Designing a minibinder against a Botryosphaeriales COQ10 START domain protein

A phenylalanine on a loop of the target was the most distinctive residue of this site, with both helices of the starting binder gathered around it. The target was the coenzyme Q-binding protein COQ10 START domain-containing protein from Botryosphaeriales, and the binder was a 64-residue minibinder. All structures here were computed, so every binding effect is a prediction, not a measurement.

Target sequence: MASVFSPSTSIAIAASSDRVFELLTDRTTWPTWNPFIPRADLLPSTTLTPTPSSDDDGHLKLHQRLQFTVQAPIFGRPRIVPGGSVEKVSLLETPGADGVYRVGWVQDMMPAWLMRTLRVNEIVEEEADEDGEARCTYRTYMTFDGPFAWIVKFVVGAKVQEGLELWAKGLKDKAEGR

Starting binder: MLSKEEKKAKILFDLLFLAVLAPMFYTFPPRNGQDDADIDAAVKFFKEMIEEARELLEELEEEE

Computed backbone of the complex, before any changes:
């Protein structure tokens, strides 16, 4: 079944896939490069036994629940949107069988009958450039489904697309050294 | 370069975006009073954005 709304973006990055994946999965770096989601805080899980504090190294791990702080351009300026979103990491491949790094999440704040989402980030290693420097392609997309996704598509869809583009640009700039 | 009318439309669209987003977050289950503080902060933010939109629209009307 096709999703209601599937925003996406793709960008070439002059850095290794390992470098890009490390920045992407280390939540502690996000405030320095991520204008869409500048902060992600680990939430308690009802299915996890409490672990020693040294086990949270700031990296995304399967099944983590995260509170995302959402930022969007409003009246021409970046602003923190109240409430944010709650996401659960559902995909992590370092890399997968096809050689592609993947990390992704689903929303975990609304019942699935109302809205289902998926965010996927993919990093594909490319052949080095003429000078032997590493290159990769970063792709990211979301899928929105369910009746509430129609509201998202028509009212917030442009802001979501813009957010993905800001995320991708921020990641590129950080990975390339600005 | 955006025309005056296109700038007004972008301000109004941003207000619509905020109005739709705010109700989405009120459906979260409340957590022991923390949710009350979150609602108060959201209301304060929304009031500030309405006032800023009003000021921006007035400035645009004064530009020829």
């Amino acid at each position: 079944m096709a999703s209601v709304f599937s925003p996406s973006t793709s960008i070439a990055i002059a850095a290794s896939s390992d470098r890009v994946f490390e920045l992407l999965t280390d939540r502690t770096t996000w405030p320095t490069w991520n204008p869409f989601i500048p902060r992600a805080d680990l939430l308690p899980s009802t299915t996890l036994t409490p672990t020693p504090s040294s086990d949270d190294d700031g990296h995304l791990k399967l099944h983590q629940r995260l509170q995302f702080t959402v930022q969007a351009p409003i009246f021409g300026r970046p602003r923190i949107v109240p409430g944010g979103s709650v996401e659960k990491v559902s995909l992590l491949e370092t890399p997968g069988a096809d050689g592609v790094y993947r990390v992704g999440w689903v929303q975990d704040m609304m019942p699935a009958w109302l809205m289902r989402t998926l965010r996927v980030n993919e990093i594909v290693e490319e052949e080095a450039d003429e000078d032997g420097e590493a290159r990769c392609t970063y792709r990211t997309y979301m899928t929105f489904d369910g009746p509430f996704a129609w509201i998202v598509k028509f009212v917030v869809g442009a802001k979501v697309q813009e957010g993905l583009e800001l995320w991708a640009k921020g990641l590129k700039d950080k990975a390339e050294g600005r | 370069m955006l025309s005056k009318e296109e700038k007004k439309a972008k301000i109004l669209f941003d207000l619509l975006f905020l109005a739709v987003l705010a109700p989405m977050f009120y459906t979260f289950p409340p957590r022991n009073g923390q949710d009350d503080a979150d609602i108060d902060a959201a209301v304060k933010f929304f009031k500030e954005m309405i006032e800023e939109a009003r000021e921006l629209l007035e400035e645009l009307e004064e530009e020829e």

At the start, binder I11, D14 and L15 on helix 1 and M49, E52, A53 and L56 on helix 2 surrounded that phenylalanine, target F75. Binder D14 and E52 also formed salt bridges with target K159 and R79, respectively. Each variant was built on and compared with the incumbent, the best design up to that point. All substitutions were in the binder.

1. Introducing F17V+F28K decreased the predicted affinity. Binder F17 had rested against target A72, I74, V156 and K159, while F28, in the binder's loop, only grazed target M109. The variant could not be placed reliably on the target. Valine was probably too small to replace the ring at 17, though the lysine may have contributed.

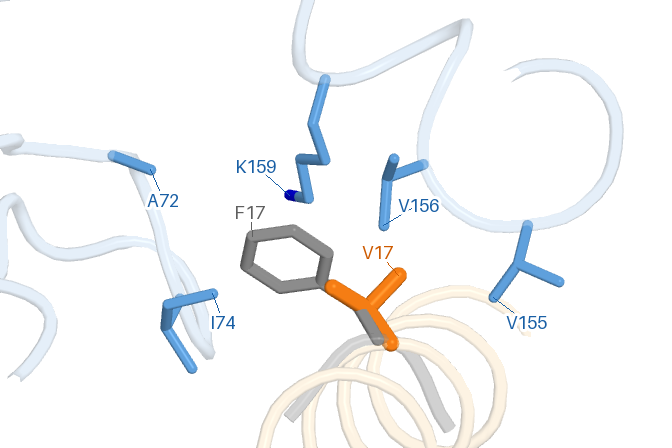
Binder F17V, with the old side chain in gray, the new one in orange, and target A72, I74, V155, V156 and K159 in blue. In every panel, a dashed line is a polar contact in that particular model; only those that persist from model to model count as bonds in the text.

2. When D14V+R31Y was assessed, it fell far below the incumbent in predicted binding, with no dependable pose. Besides its salt bridge, binder D14 had packed against target I74 and F75 and hydrogen-bonded to the F75 backbone. Valine can make neither polar interaction, so it was the likelier cause, as binder R31 had only brushed target L43.

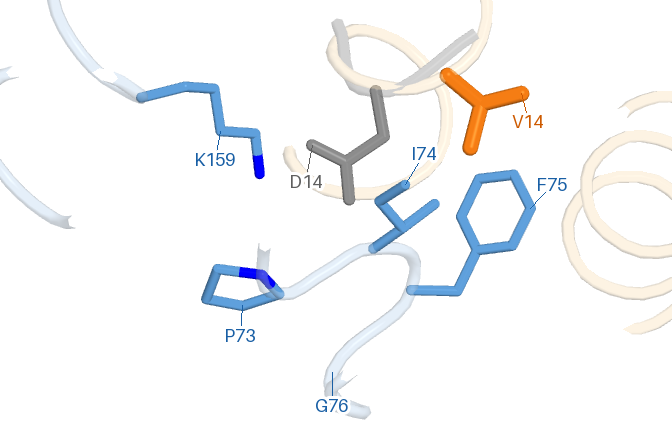
Binder D14V beside target I74, F75 and K159.

3. With F25Y+L56V swapped in, the design was predicted to bind much like the incumbent, which was retained. Binder Y25 lay against target P82 and G83 just as phenylalanine had, suggesting room for the hydroxyl. The shorter V56 lost steady contact with target F75, while binder F13 gained packing against target V155.

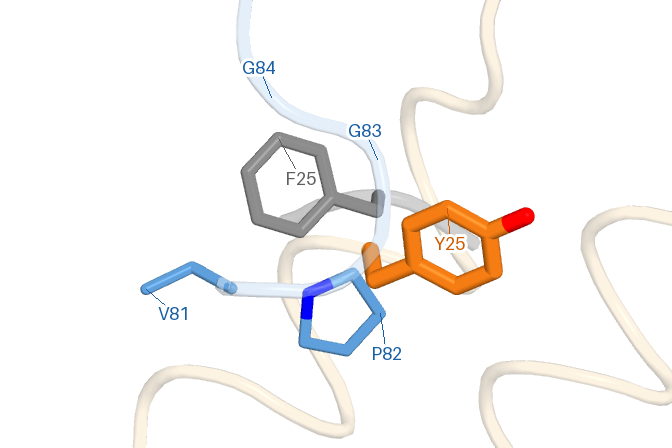
Binder F25Y beside target V81, P82, G83 and G84.

4. As for F17V+F45Y, modelled binding ended up far worse, and no clear pose emerged. The large hydrophobic side chain at binder 17 was gone again, and binder F45, which had lain against target R79 and P82, acquired a hydroxyl. The steeper drop than in variant 1 hinted that this polar group fitted poorly, but F45Y was never tried alone.

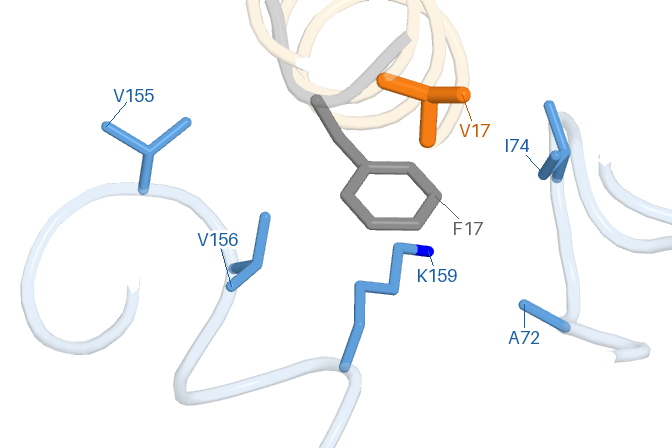
Binder F17V among target A72, I74, V156 and K159.

5. D14A+F28L was likely to be strongly detrimental to binding, and the complex could not be modelled with confidence. Binder F28 had been peripheral, whereas alanine at 14 removed the carboxylate linking target K159 and the F75 backbone. Since alanine fared like valine, lost polar bonding seemed a better explanation than crowding.

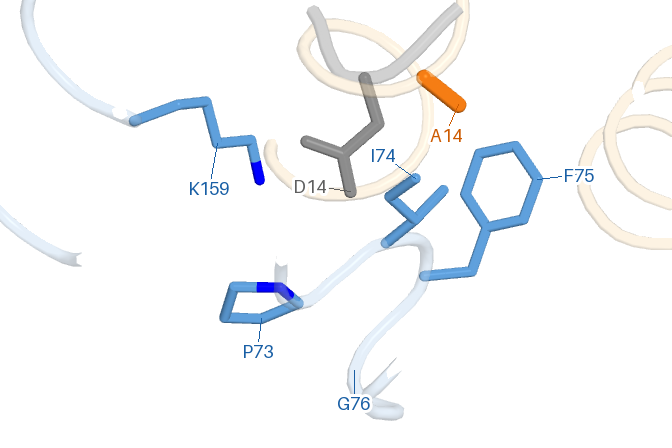
Binder D14A beside target I74, F75 and K159.

6. Following M49Y+A53F, the complex was predicted to be far less stable, and its arrangement was uncertain. Binder M49 had contacted target F75 and R79, and binder A53, one helical turn along, had also met F75. Two added aromatic rings plausibly filled the space that the target's own ring needed.

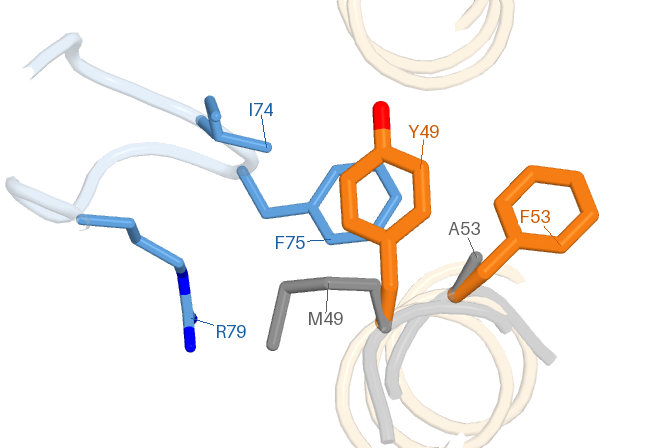
Binder M49Y+A53F near target I74, F75 and R79.

7. Introducing V20I+E52Q sharply decreased the computed affinity and left no trustworthy pose. Binder V20 had sat against I151 and V155 on a target helix, where isoleucine may have been too bulky. Glutamine at binder 52 kept roughly the shape that met target F75 but lacked the charge that paired with target R79. Either substitution could have been responsible.

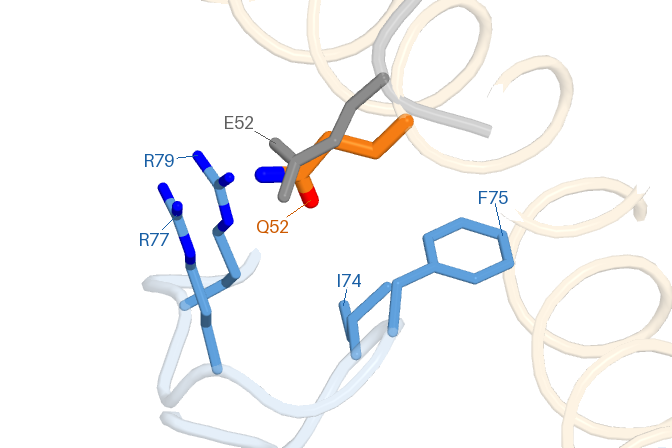
Binder E52Q near target F75, R77 and R79.

8. On assessment, F25M+M49A underperformed the incumbent in predicted binding. Binder M25 still reached target P82 and G83, but A49 lost the packing against target R79 and scarcely met F75. That pointed to the missing reach of methionine at 49, although losing the flat ring at 25 may also have cost something.

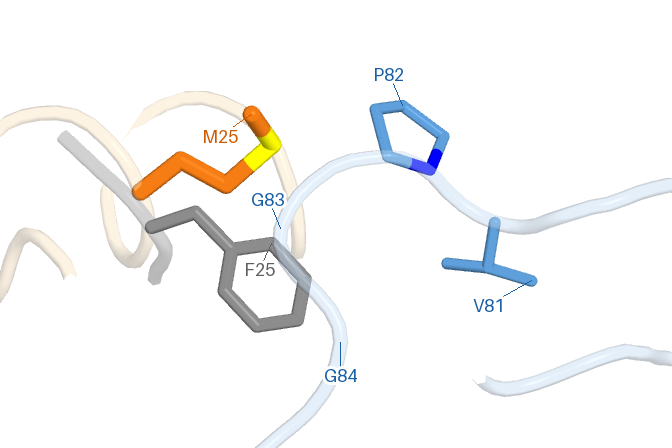
Binder F25M beside target P82 and G83.

9. Swapping in D14V+F25L gave a much weaker predicted binder with no reliable placement. Leucine kept position 25 hydrophobic but removed the ring that had covered target P82 and G83. Its effect could not be separated from the loss of binder D14's bonds to target F75 and K159, which had accompanied large drops before.

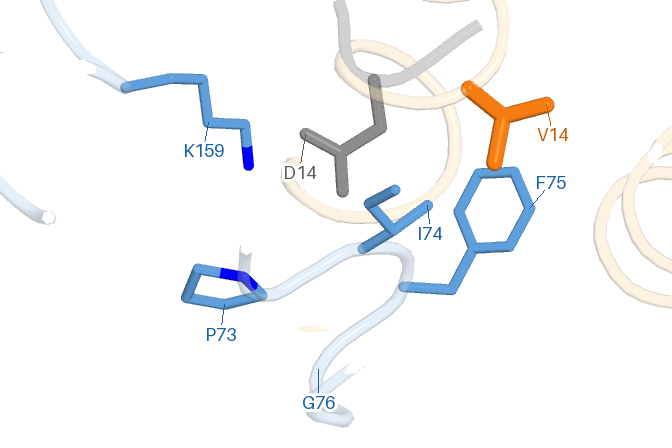
Binder D14V with target P73, I74, F75, G76 and K159.

10. As for F25V+E52Q, the design was expected to bind far worse, and its pose was unresolved. Valine offered less surface for target P82 and G83 and is a poorer helix former. E52Q was shared with variant 7, which strengthened the suspicion that the salt bridge to target R79 mattered.

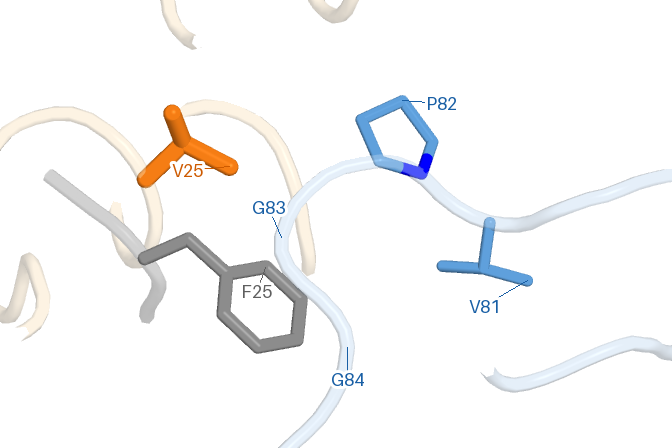
Binder F25V beside target P82 and G83.

11. F28Q+N32Q was predicted to benefit binding, and this design became the incumbent. Where binder F28 had grazed target M109, Q28 hydrogen-bonded to the backbone of target G84. Binder 32 went from no steady contact to a light touch on target P44. Binder P29 also settled against target M109, and binder R31 bonded to the backbone of target G83. Glycine leaves its backbone accessible, which may be why a more polar loop suited this patch.

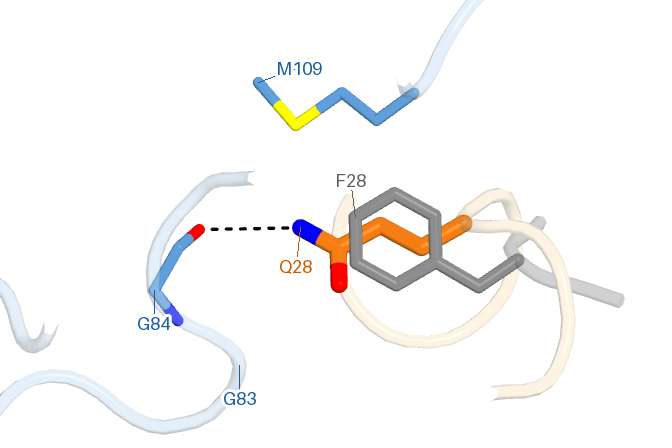
Binder F28Q near target G83, G84 and M109.

12. Following F13W+D14N, the modelled complex was far less stable than the new incumbent's and had no convincing pose. Binder F13 had only skimmed target F154, V155 and A158, where tryptophan might have been too large. Asparagine resembles aspartate and can hydrogen-bond, but cannot form a salt bridge with target K159, so the result fitted a need for charge at binder 14.

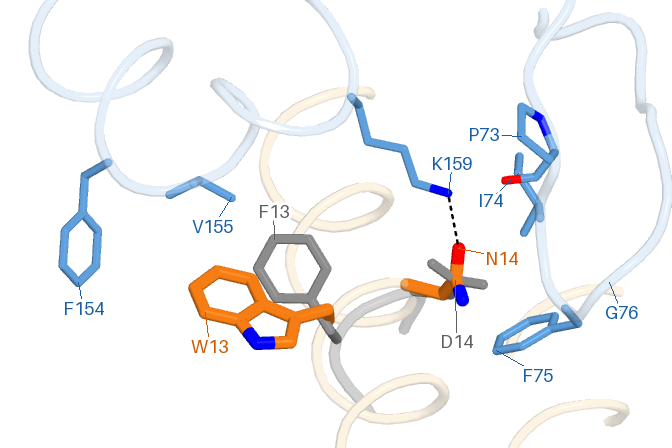
Binder F13W+D14N near target I74, F75, F154, V155 and K159.

13. Introducing T27I+A53G increased the predicted affinity, and both substitutions were carried forward. Binder T27 had lacked a steady partner, whereas I27 packed against target F148, plausibly extending the hydrophobic face of helix 1. Binder G53 made only slight contact with target F75, and binder M49 lost its packing there. The contacts thus pointed to I27 as the source of the gain, though no variant isolated it.

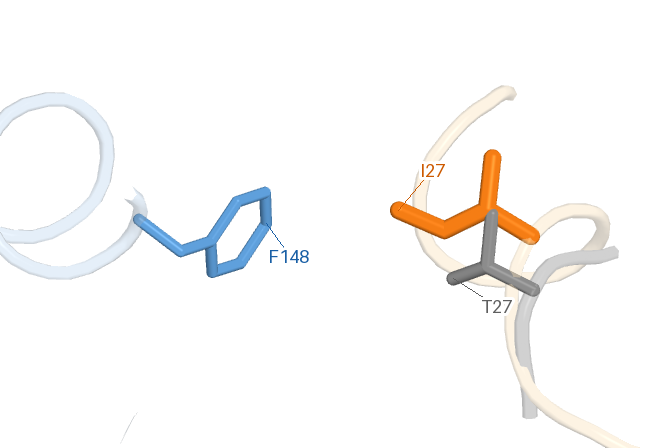
Binder T27I beside target F148.

14. When assessed, Q34A+D40E performed like the incumbent in predicted binding and was not kept. Neither binder 34, in the loop, nor 40, on helix 2, had a lasting contact with the target before or after, which probably explained the tolerance.

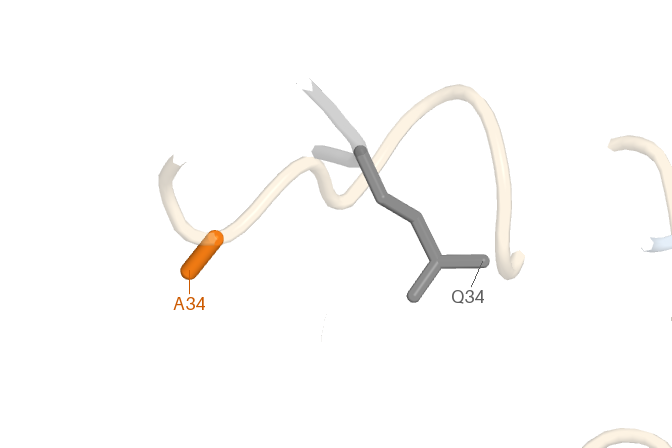
Binder Q34A, with no target residue close enough to be drawn.

15. With R31Y+E64Q swapped in, computed binding stayed about the same, and the incumbent remained. Binder R31 had hydrogen-bonded to target Q67 and the G83 backbone and leaned on G83 and V86, while Y31 merely brushed target R65. The binder's terminal residue 64 had no steady contact in either form. The contacts did not explain why losing the arginine cost so little.

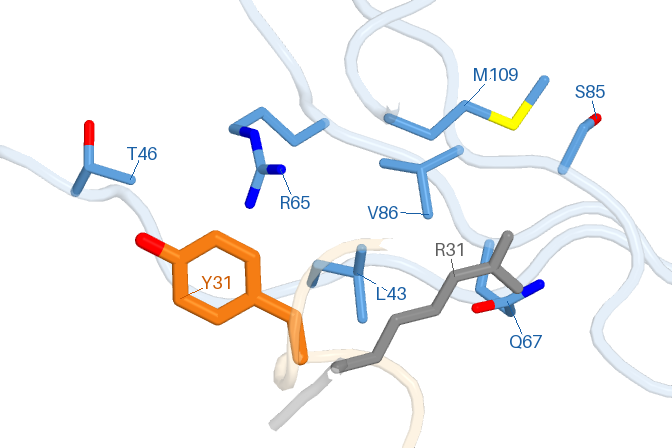
Binder R31Y near target R65, Q67 and V86.

16. As for Q32T+D38E, the design was predicted to bind better and became the incumbent. Binder T32 gave up the faint touch on target P44, and position 38 on helix 2 had no steady contact before or after. No new contact accounted for the gain. Glutamate favors helices more than aspartate does, and threonine might have steadied the loop, but both ideas were conjecture.

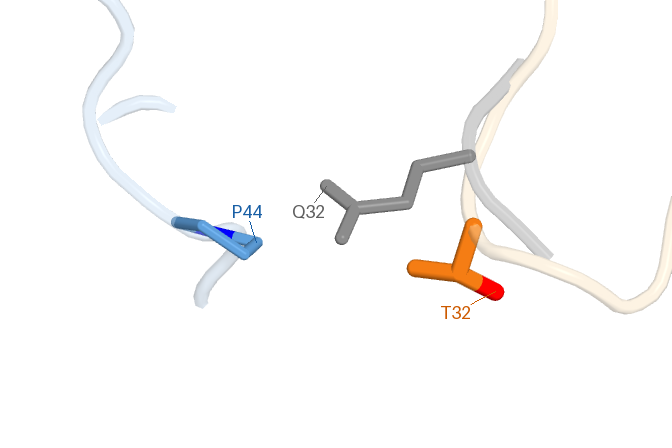
Binder Q32T near target P44.

17. R31Y+T32Q was likely to be detrimental to binding and was dropped. Binder Y31 traded arginine's contacts with target Q67, G83 and V86 for a glancing one with D108, and binder Q32 just reached target R65. Binder V20 lost target I151, while binder F13 gained target A158. Because R31Y had been tolerated in variant 15, reverting position 32 may have mattered, alone or together with the tyrosine.

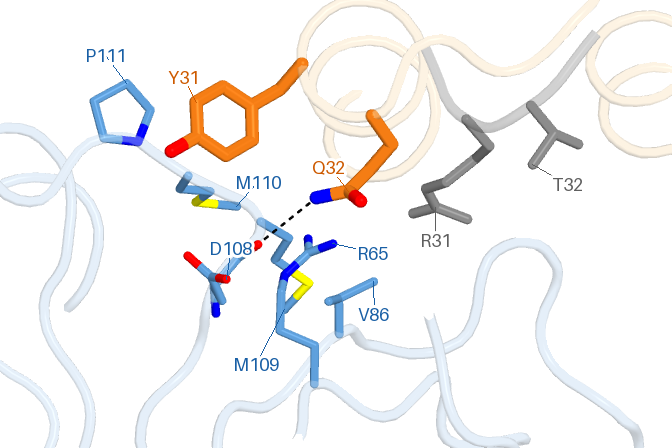
Binder R31Y+T32Q near target R65, V86, D108 and M109.

The best design overall was variant 16, carrying T27I+F28Q+N32T+D38E+A53G relative to the start. It was predicted to bind far better than the starting binder, with a confidently modelled interface.

Final binder: MLSKEEKKAKILFDLLFLAVLAPMFYIQPPRTGQDDAEIDAAVKFFKEMIEEGRELLEELEEEE

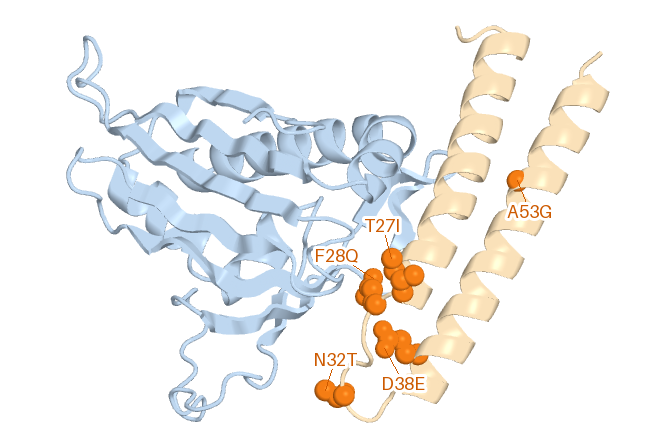
The whole final complex, with the target in pale blue, the binder in pale orange and the side chains that differ from the start as orange spheres.

The predictions favored a hydrophobic cradle for target F75, formed by binder I11, L15, L18, M49 and L56, with acidic residues at 14 and 52 to pair with target K159 and R79. They also favored a large hydrophobic residue at binder 17, valine at 20 against the target helix, and aromatic rings at 25 and 45 over target P82, with tyrosine tolerated at 25. Because substitutions came in pairs, these assignments were inferences, best supported for D14.

The predicted gains came mostly around the edge of that core. They accompanied a hydrophobic residue at binder 27, glutamine at 28, threonine at 32 and glutamate at 38. In the final model, binder I27 had shifted onto target M110, binder M24 covered target M110 and F148, and binder Q28 and P29 lay against target M109. The predictions argued against neutralizing binder 14 or 52, shrinking 17 or 49, and putting aromatic rings at both 49 and 53, where a flexible methionine and a small neighbor appeared to leave room for target F75.